Shaping a nanobody against an archaeal Lrp/AsnC regulator

We start with a 115-residue nanobody set against the strands of an archaeal Lrp/AsnC family transcriptional regulator, possibly just one domain of that protein. All structures and binding outcomes here come from computation, not measurement.

Target: MTTKGLIGIKALDPDTVIDELEGKDEVVFVAKVDSLHDVVAFVEHENMKALSKFVFFTIRAIPGVKNTETTIMLDE

Starting nanobody: QVQLVESGGGLVQAGGSLRLSCAASGFTSIPKAMAWYRQAPGKEREWVAAINADGDFIKYADSVKGRFTISRDNAKNTVYLQMNSLKPEDTAVYYCYVRSSGYYWGQGTQVTVSA

Computed backbone of the complex, before any changes:
């Protein structure tokens, strides 16, 4: 079982965020959006701890990322 | 070797429905994500909907929620977009997008919604 999350990202340069995330195996899909956030990333990780580490140490470390908001998808 | 073949576009009156299809071939494994984007004249291409390999992780852009439904048939390696309650604002070229070991785009299919 994996932990699935939708990460909303506010960023100064959305194209850079997409370029950085598209190469990550944990990222199922990433796209620019015209909503509250600038980029959305669908991610799958081994567990909640791994997902949280990815958000904190990978996503938030990308230059120009201002804010992230994580929605966890509950599996059956 | 990779091919994405889109179909189902056309002209429809407001309030009508269309179903888009995108058949993907040339992949060695089931793509981890399939998605639809659209681009209206004079605008940037925008994301519409995405679905993961298992079909249990589905998301839509706010502008289409409740009207559009994405689905996939892994036996046919095909992604669909059921578009209901169409509005003139939905007029655009719709592009199929596939994420596997790389990312691939279809050529697009025109959807035109008349008032």
């Amino acid at each position: 079982m994996t932990t699935k999350g939708l990460i909303g990202i506010k960023a100064l340069d959305p194209d850079t965020v997409i370029d950085e995330l598209e190469g990550k195996d944990e990222v199922v899909f990433v796209a620019k959006v015209d909503s509250l956030h600038d980029v959305v990333a669908f991610v799958e990780h081994e567990n909640m701890k791994a997902l949280s580490k990815f958000v904190f140490f990978t996503i938030r470390a990308i230059p120009g990322v201002k804010n992230t908001e994580t929605t966890i998808m509950l599996d059956e | 070797q990779v091919q994405l073949v889109e179909s189902g576009g056309g002209l429809v009156q407001a309030g009508g429905s269309l179903r888009l299809s995108c058949a993907a071939s040339g992949f060695t494994s089931i793509p981890k994500a399939m998605a639809w984007y659209r681009q209206a004249p004079g605008k940037e291409r925008e994301w519409v909907a995405a679905i993961n390999a298992d079909g249990d992780f589905i998301k839509y852009a706010d502008s289409v929620k409740g009207r559009f439904t994405i689905s996939r048939d892994n036996a046919k390696n095909t992604v669909y977009l059921q578009m209901n309650s169409l509005k003139p604002e939905d007029t655009a070229v719709y592009y199929c997008y596939v994420r596997s070991s790389g990312y691939y785009w279809g050529q697009g299919t025109q959807v035109t919604v008349s008032a």

Numbering runs sequentially along each chain, not by an antibody scheme. The nanobody's Ala33, Ala35, Tyr37, Trp47, Ala50 and Tyr97 gather around target Phe29. CDR2 lies over target Leu6 and Phe42, while CDR3 reaches target Glu22. Each trial mutates the baseline, the best design so far.

What happens when A50P and F57M in CDR2 are combined with Y97F in CDR3? The predicted effect is negative. Originally, Ala50 and Tyr97 touch target Phe29, and Phe57 covers a patch including target Leu6, Phe42 and Met73. The variant has no reliable pose, and we cannot single out a cause.

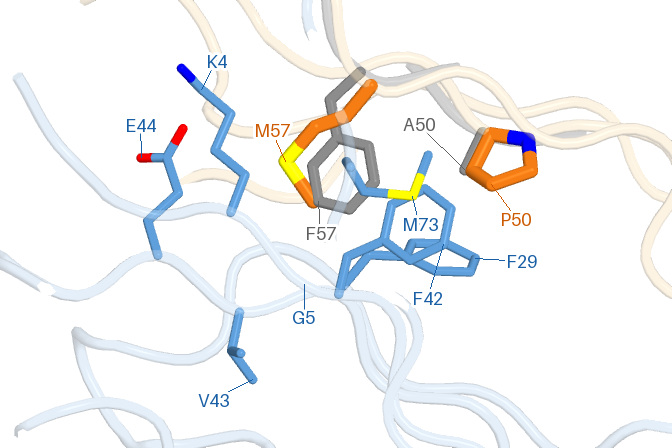
F57M and A50P near target Phe29, Phe42 and Met73, with old side chains gray, new ones orange and target residues blue. Here and below, any dashes link polar atoms that lie close in one sampled model; the text follows the consensus of the predictions, so the two can differ.

How about A50Q on its own? Predicted affinity falls sharply. Ala50 rests against target Phe29 and Phe42, whereas with glutamine no convincing complex emerges. A polar amide is probably a poor partner for those rings.

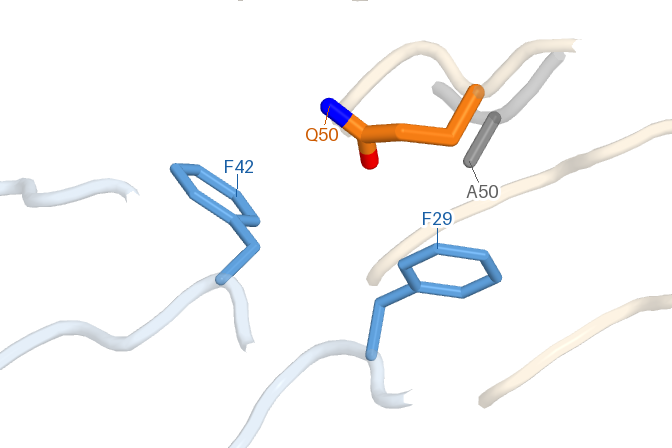
A50Q with target Phe29 and Phe42.

What does K32Q do in CDR1? The modelled interaction gets much weaker. The nanobody's Lys32 hydrogen-bonds to the backbone of target Asp25, and the variant cannot be placed with confidence. Glutamine can also donate hydrogen bonds, so charge or reach may be what it lacks.

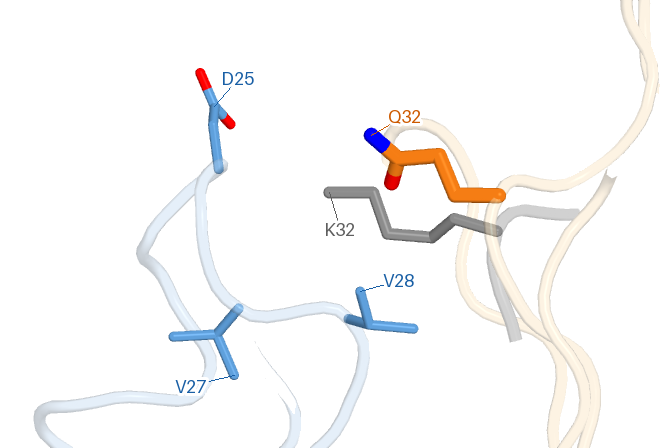
K32Q beside target Asp25, Val27 and Val28.

And K59H, in CDR2? Predicted affinity rises, and this becomes the baseline. Histidine keeps lysine's contacts with target Leu6 and Phe42, while the nanobody's Phe57 gains one with target Glu44. A largely neutral ring plausibly suits this nonpolar surface better than a flexible, charged chain.

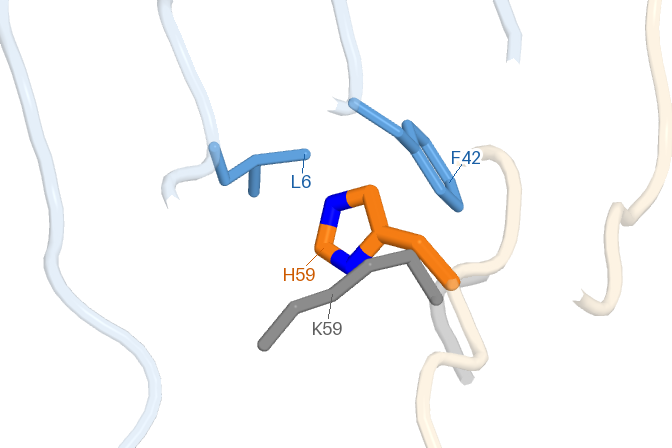
K59H against target Leu6 and Phe42.

With His59 in place, what comes of A35R in CDR1? It scores far below the baseline. Ala35 sits against target Phe29, and arginine leaves the pose uncertain. There is probably too little room for a long, charged side chain.

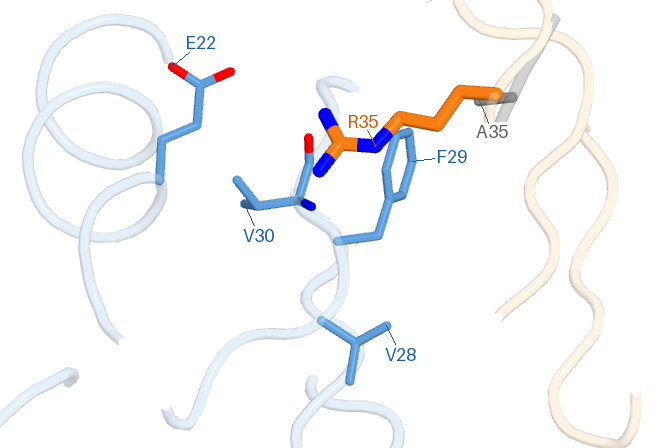
A35R, overlaid on the earlier design's pose, with target Glu22, Val28, Phe29 and Val30.

How does D56L fare in CDR2? The modelled interaction gets weaker. Asp56 forms a salt bridge with target Lys4, whereas leucine only grazes target Met73. The nanobody's Phe57 also loses target Glu44, and its Tyr97 loses a hydrogen bond to target Glu22. The missing charge pair is a likely cause.

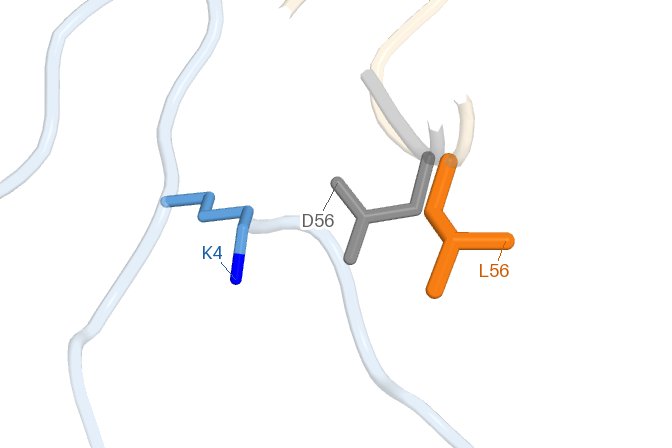
D56L near target Lys4.

What if F57M is made alone? Predicted affinity is essentially unchanged, so Phe57 stays. Methionine covers the same target residues: Lys4, Phe42, Glu44 and Met73. Elsewhere, the nanobody's Asp54 gains a salt bridge to target Lys4, while its Lys32 and Tyr97 lose hydrogen bonds. This site apparently does not require an aromatic ring.

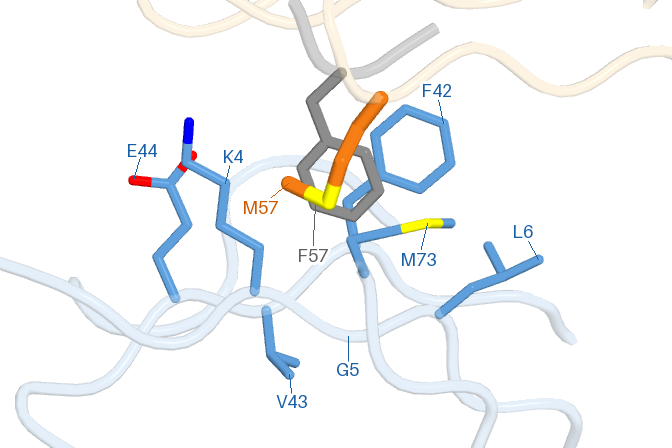
F57M among target Lys4, Phe42, Glu44 and Met73.

Where does A50M leave us? It scores about level with the baseline and is not kept. Methionine touches target Phe29 and Phe42, just as alanine does. Since the similarly sized glutamine fared badly, polarity seems a better explanation for that result than bulk.

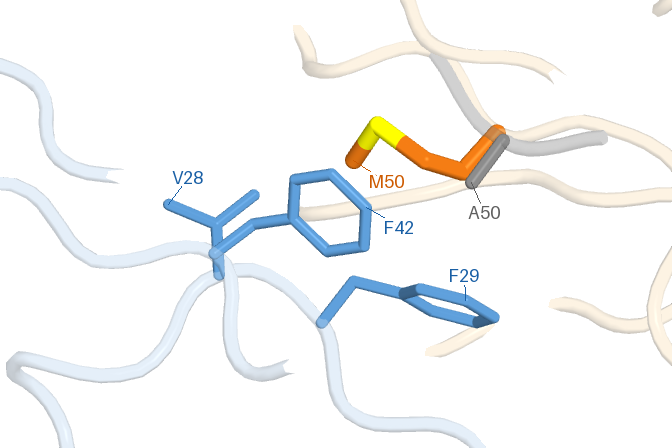
A50M with target Val28, Phe29 and Phe42.

What follows from K32S in CDR1? The predicted effect is strongly negative. In place of lysine's bond to the backbone of target Asp25, we get no dependable pose. Yet that bond disappeared with F57M at no evident cost, so lysine's charge or length may matter more than the bond itself.

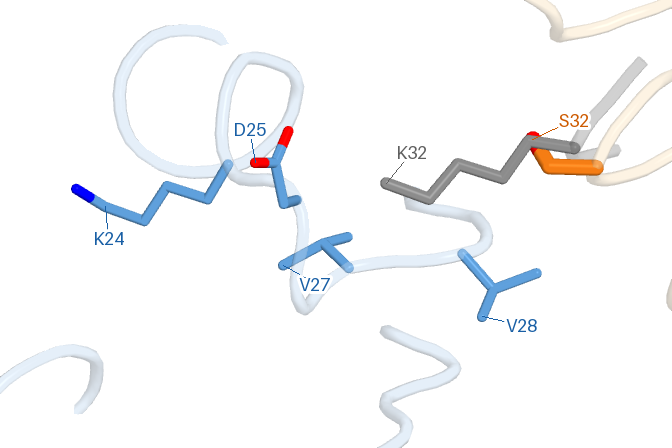
K32S near target Lys24, Asp25, Val27 and Val28.

Now take D56Q: what is the result? Predicted affinity falls. The salt bridge to target Lys4 goes, and glutamine finds no lasting partner. Other CDR2 contacts slip too, including the hydrogen bond from Asn52 to target Glu44. With polar and nonpolar replacements both falling short, the negative charge looks important.

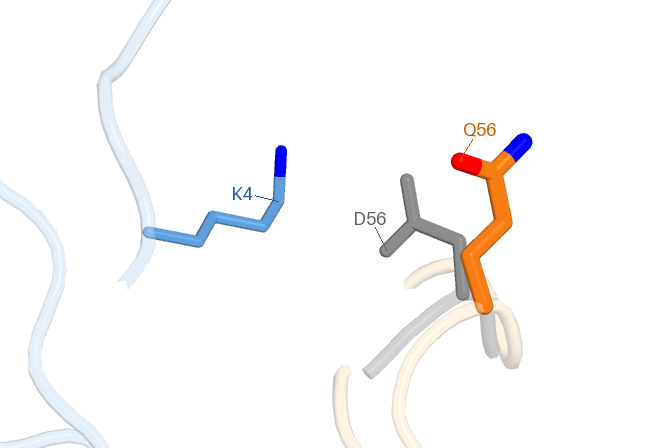
D56Q near target Lys4.

How does the design respond to F57D? The modelled interaction gets far weaker. Phenylalanine's packing, which includes target Phe42 and Met73, gives way to an unresolved pose. Aspartate would probably put a charge against nonpolar groups and close to the like-charged target Glu44.

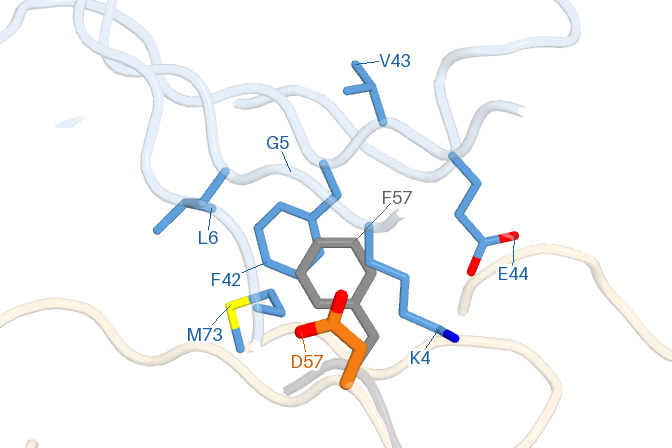
F57D, overlaid on the earlier design's pose, with target Lys4, Phe42, Glu44 and Met73.

What do F57L in CDR2 and Y97R and Y103W in CDR3 do together? Predicted affinity rises greatly, and all three enter the baseline. Leu57 retains target Lys4, Phe42 and Met73, and exchanges Glu44 for Gly5 and Leu6. Arg97 replaces tyrosine's contact with target Phe29 and hydrogen bond to target Glu22 with a salt bridge to that glutamate. Trp103 keeps the packing and backbone bond at target Glu22, drops a bond to target Gly23, and extends onto target Phe29 and Val30.

Elsewhere, the nanobody's Lys32 shifts from target Asp25 to Val28, and its Asp54 pairs with target Lys4. Charge pairing and broader nonpolar contact could both contribute, but no mutation can be credited separately.

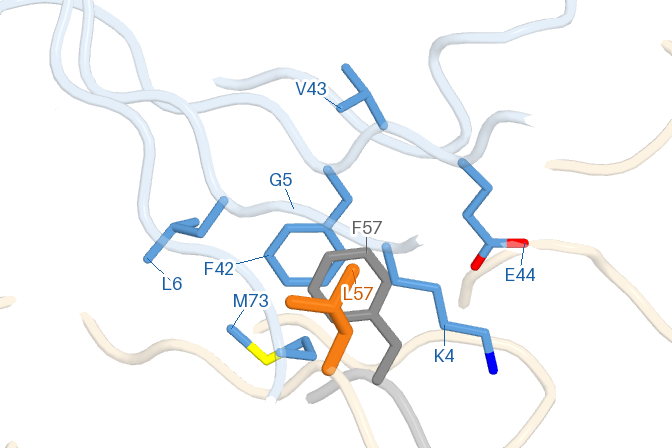
F57L among target Lys4, Gly5, Leu6, Phe42 and Met73.

From here, what does L57Y bring? The variant scores far below the baseline. Tyrosine keeps target Leu6, Phe42 and Met73 but gives up leucine's contacts with Lys4 and Gly5, and the nanobody's Asn52 loses its bond to target Glu44. Phenylalanine was accommodated earlier, so the hydroxyl may be the difficulty, although the surrounding design has also changed.

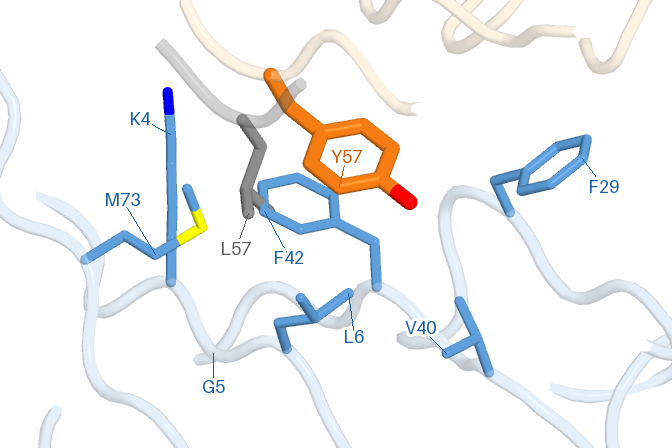
L57Y with target Lys4, Gly5, Leu6, Phe42 and Met73.

What about K32F in CDR1 with N52R and I58V in CDR2? The predicted effect is heavily negative. In the baseline, Lys32 leans on target Val28, Asn52 bonds to target Glu44, and Ile58 just brushes target Phe42. The variant has no trustworthy pose. That fits the earlier losses of Lys32, but any of these mutations could contribute.

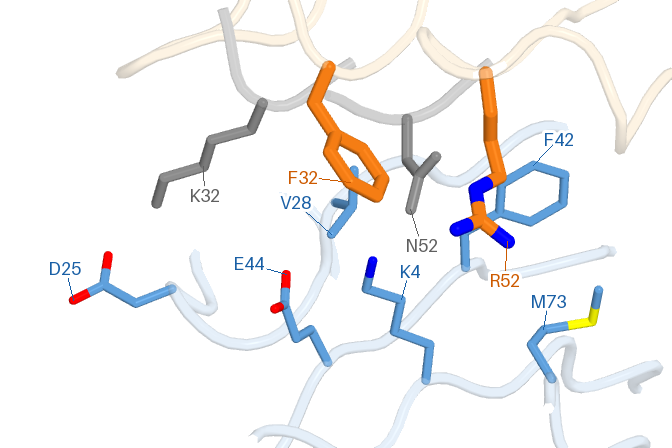
N52R and K32F with target Asp25, Val28, Phe42 and Glu44.

What does N52L do by itself? Predicted affinity falls steeply. Leucine trades the hydrogen bond to target Glu44 for packing on target Val28 and Phe42, while the nanobody's Lys32, Trp47 and Ala50 each lose contact with part of the target. The new packing seems a poor substitute for a compact partner to that carboxylate.

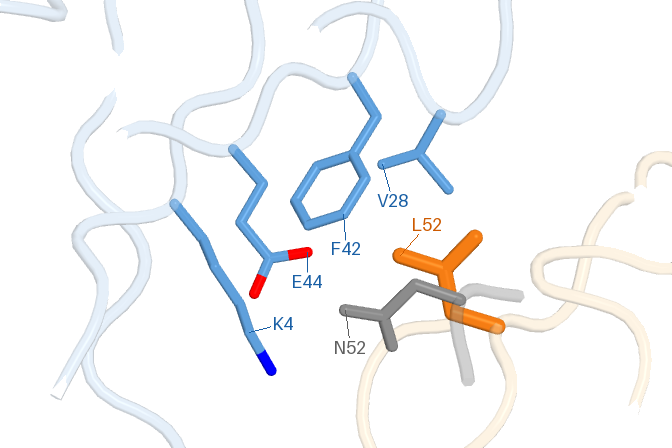
N52L among target Lys4, Val28, Phe42 and Glu44.

How do D56Y and H59N in CDR2 combine with R97Y in CDR3? The modelled interaction gets much weaker. Tyr56 touches target Lys4 and Asp75 but cannot keep the salt bridge. Asn59 holds target Leu6 and Phe42 but loses histidine's contact with Val40. Tyr97 returns to target Phe29, giving up the salt bridge to Glu22, and Trp103 loses much of its hold. The lost charge pairs are plausible causes, though their effects are not isolated.

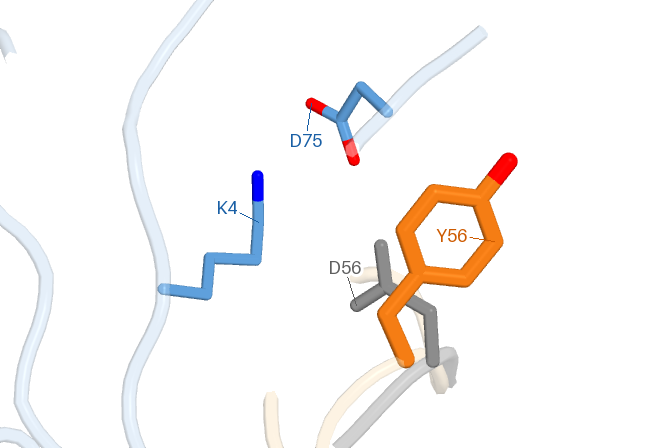
D56Y near target Lys4 and Asp75.

And what does A50G do in CDR2? It scores far below the baseline. Alanine packs against target Phe29 and Phe42, while glycine only skims Phe42, and the nanobody's Trp47 loses target Val40. Removing the methyl probably leaves a gap or loosens the backbone. Alongside the glutamine and methionine results, this suggests a need for a nonpolar side chain.

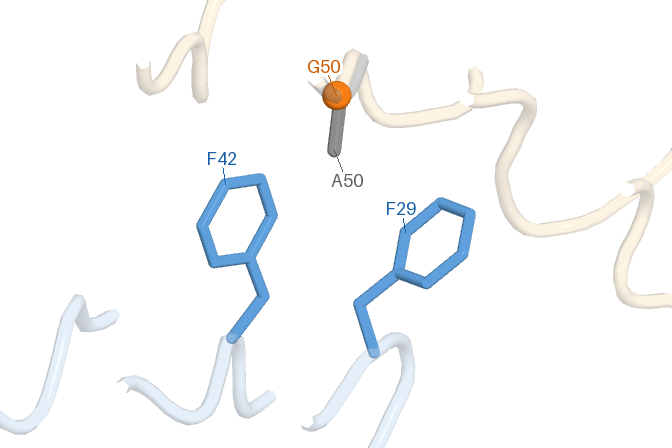
A50G beside target Phe29 and Phe42.

The best design overall carries K59H, F57L, Y97R and Y103W. Its predicted binding is far stronger than that of the start, with moderate confidence in the modelled interface.

Final nanobody: QVQLVESGGGLVQAGGSLRLSCAASGFTSIPKAMAWYRQAPGKEREWVAAINADGDLIHYADSVKGRFTISRDNAKNTVYLQMNSLKPEDTAVYYCRVRSSGWYWGQGTQVTVSA

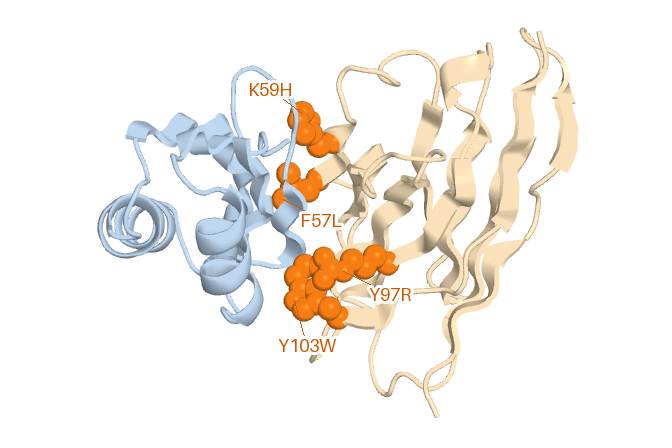
The whole final complex, with the target pale blue, the nanobody pale orange and side chains that differ from the start as orange spheres.

So what does this target want? The predictions favor nonpolar cover over target Phe29 and Phe42: alanine at nanobody position 35, alanine or methionine at 50, and leucine, phenylalanine or methionine at 57. They prefer histidine to lysine at 59, against target Leu6 and Phe42. The framework's Tyr37 and Trp47 share in this packing but remain untested.

Around that center, the predictions favor the nanobody's Lys32 near target Asp25 and Val28, Asn52 facing target Glu44, and Asp56 paired with target Lys4. They also favor Arg97 and Trp103 by target Glu22, though only as a package with Leu57. They argue against arginine at 35, glutamine or glycine at 50, aspartate or tyrosine at 57, leucine at 52, and giving up the charge at 32 or 56.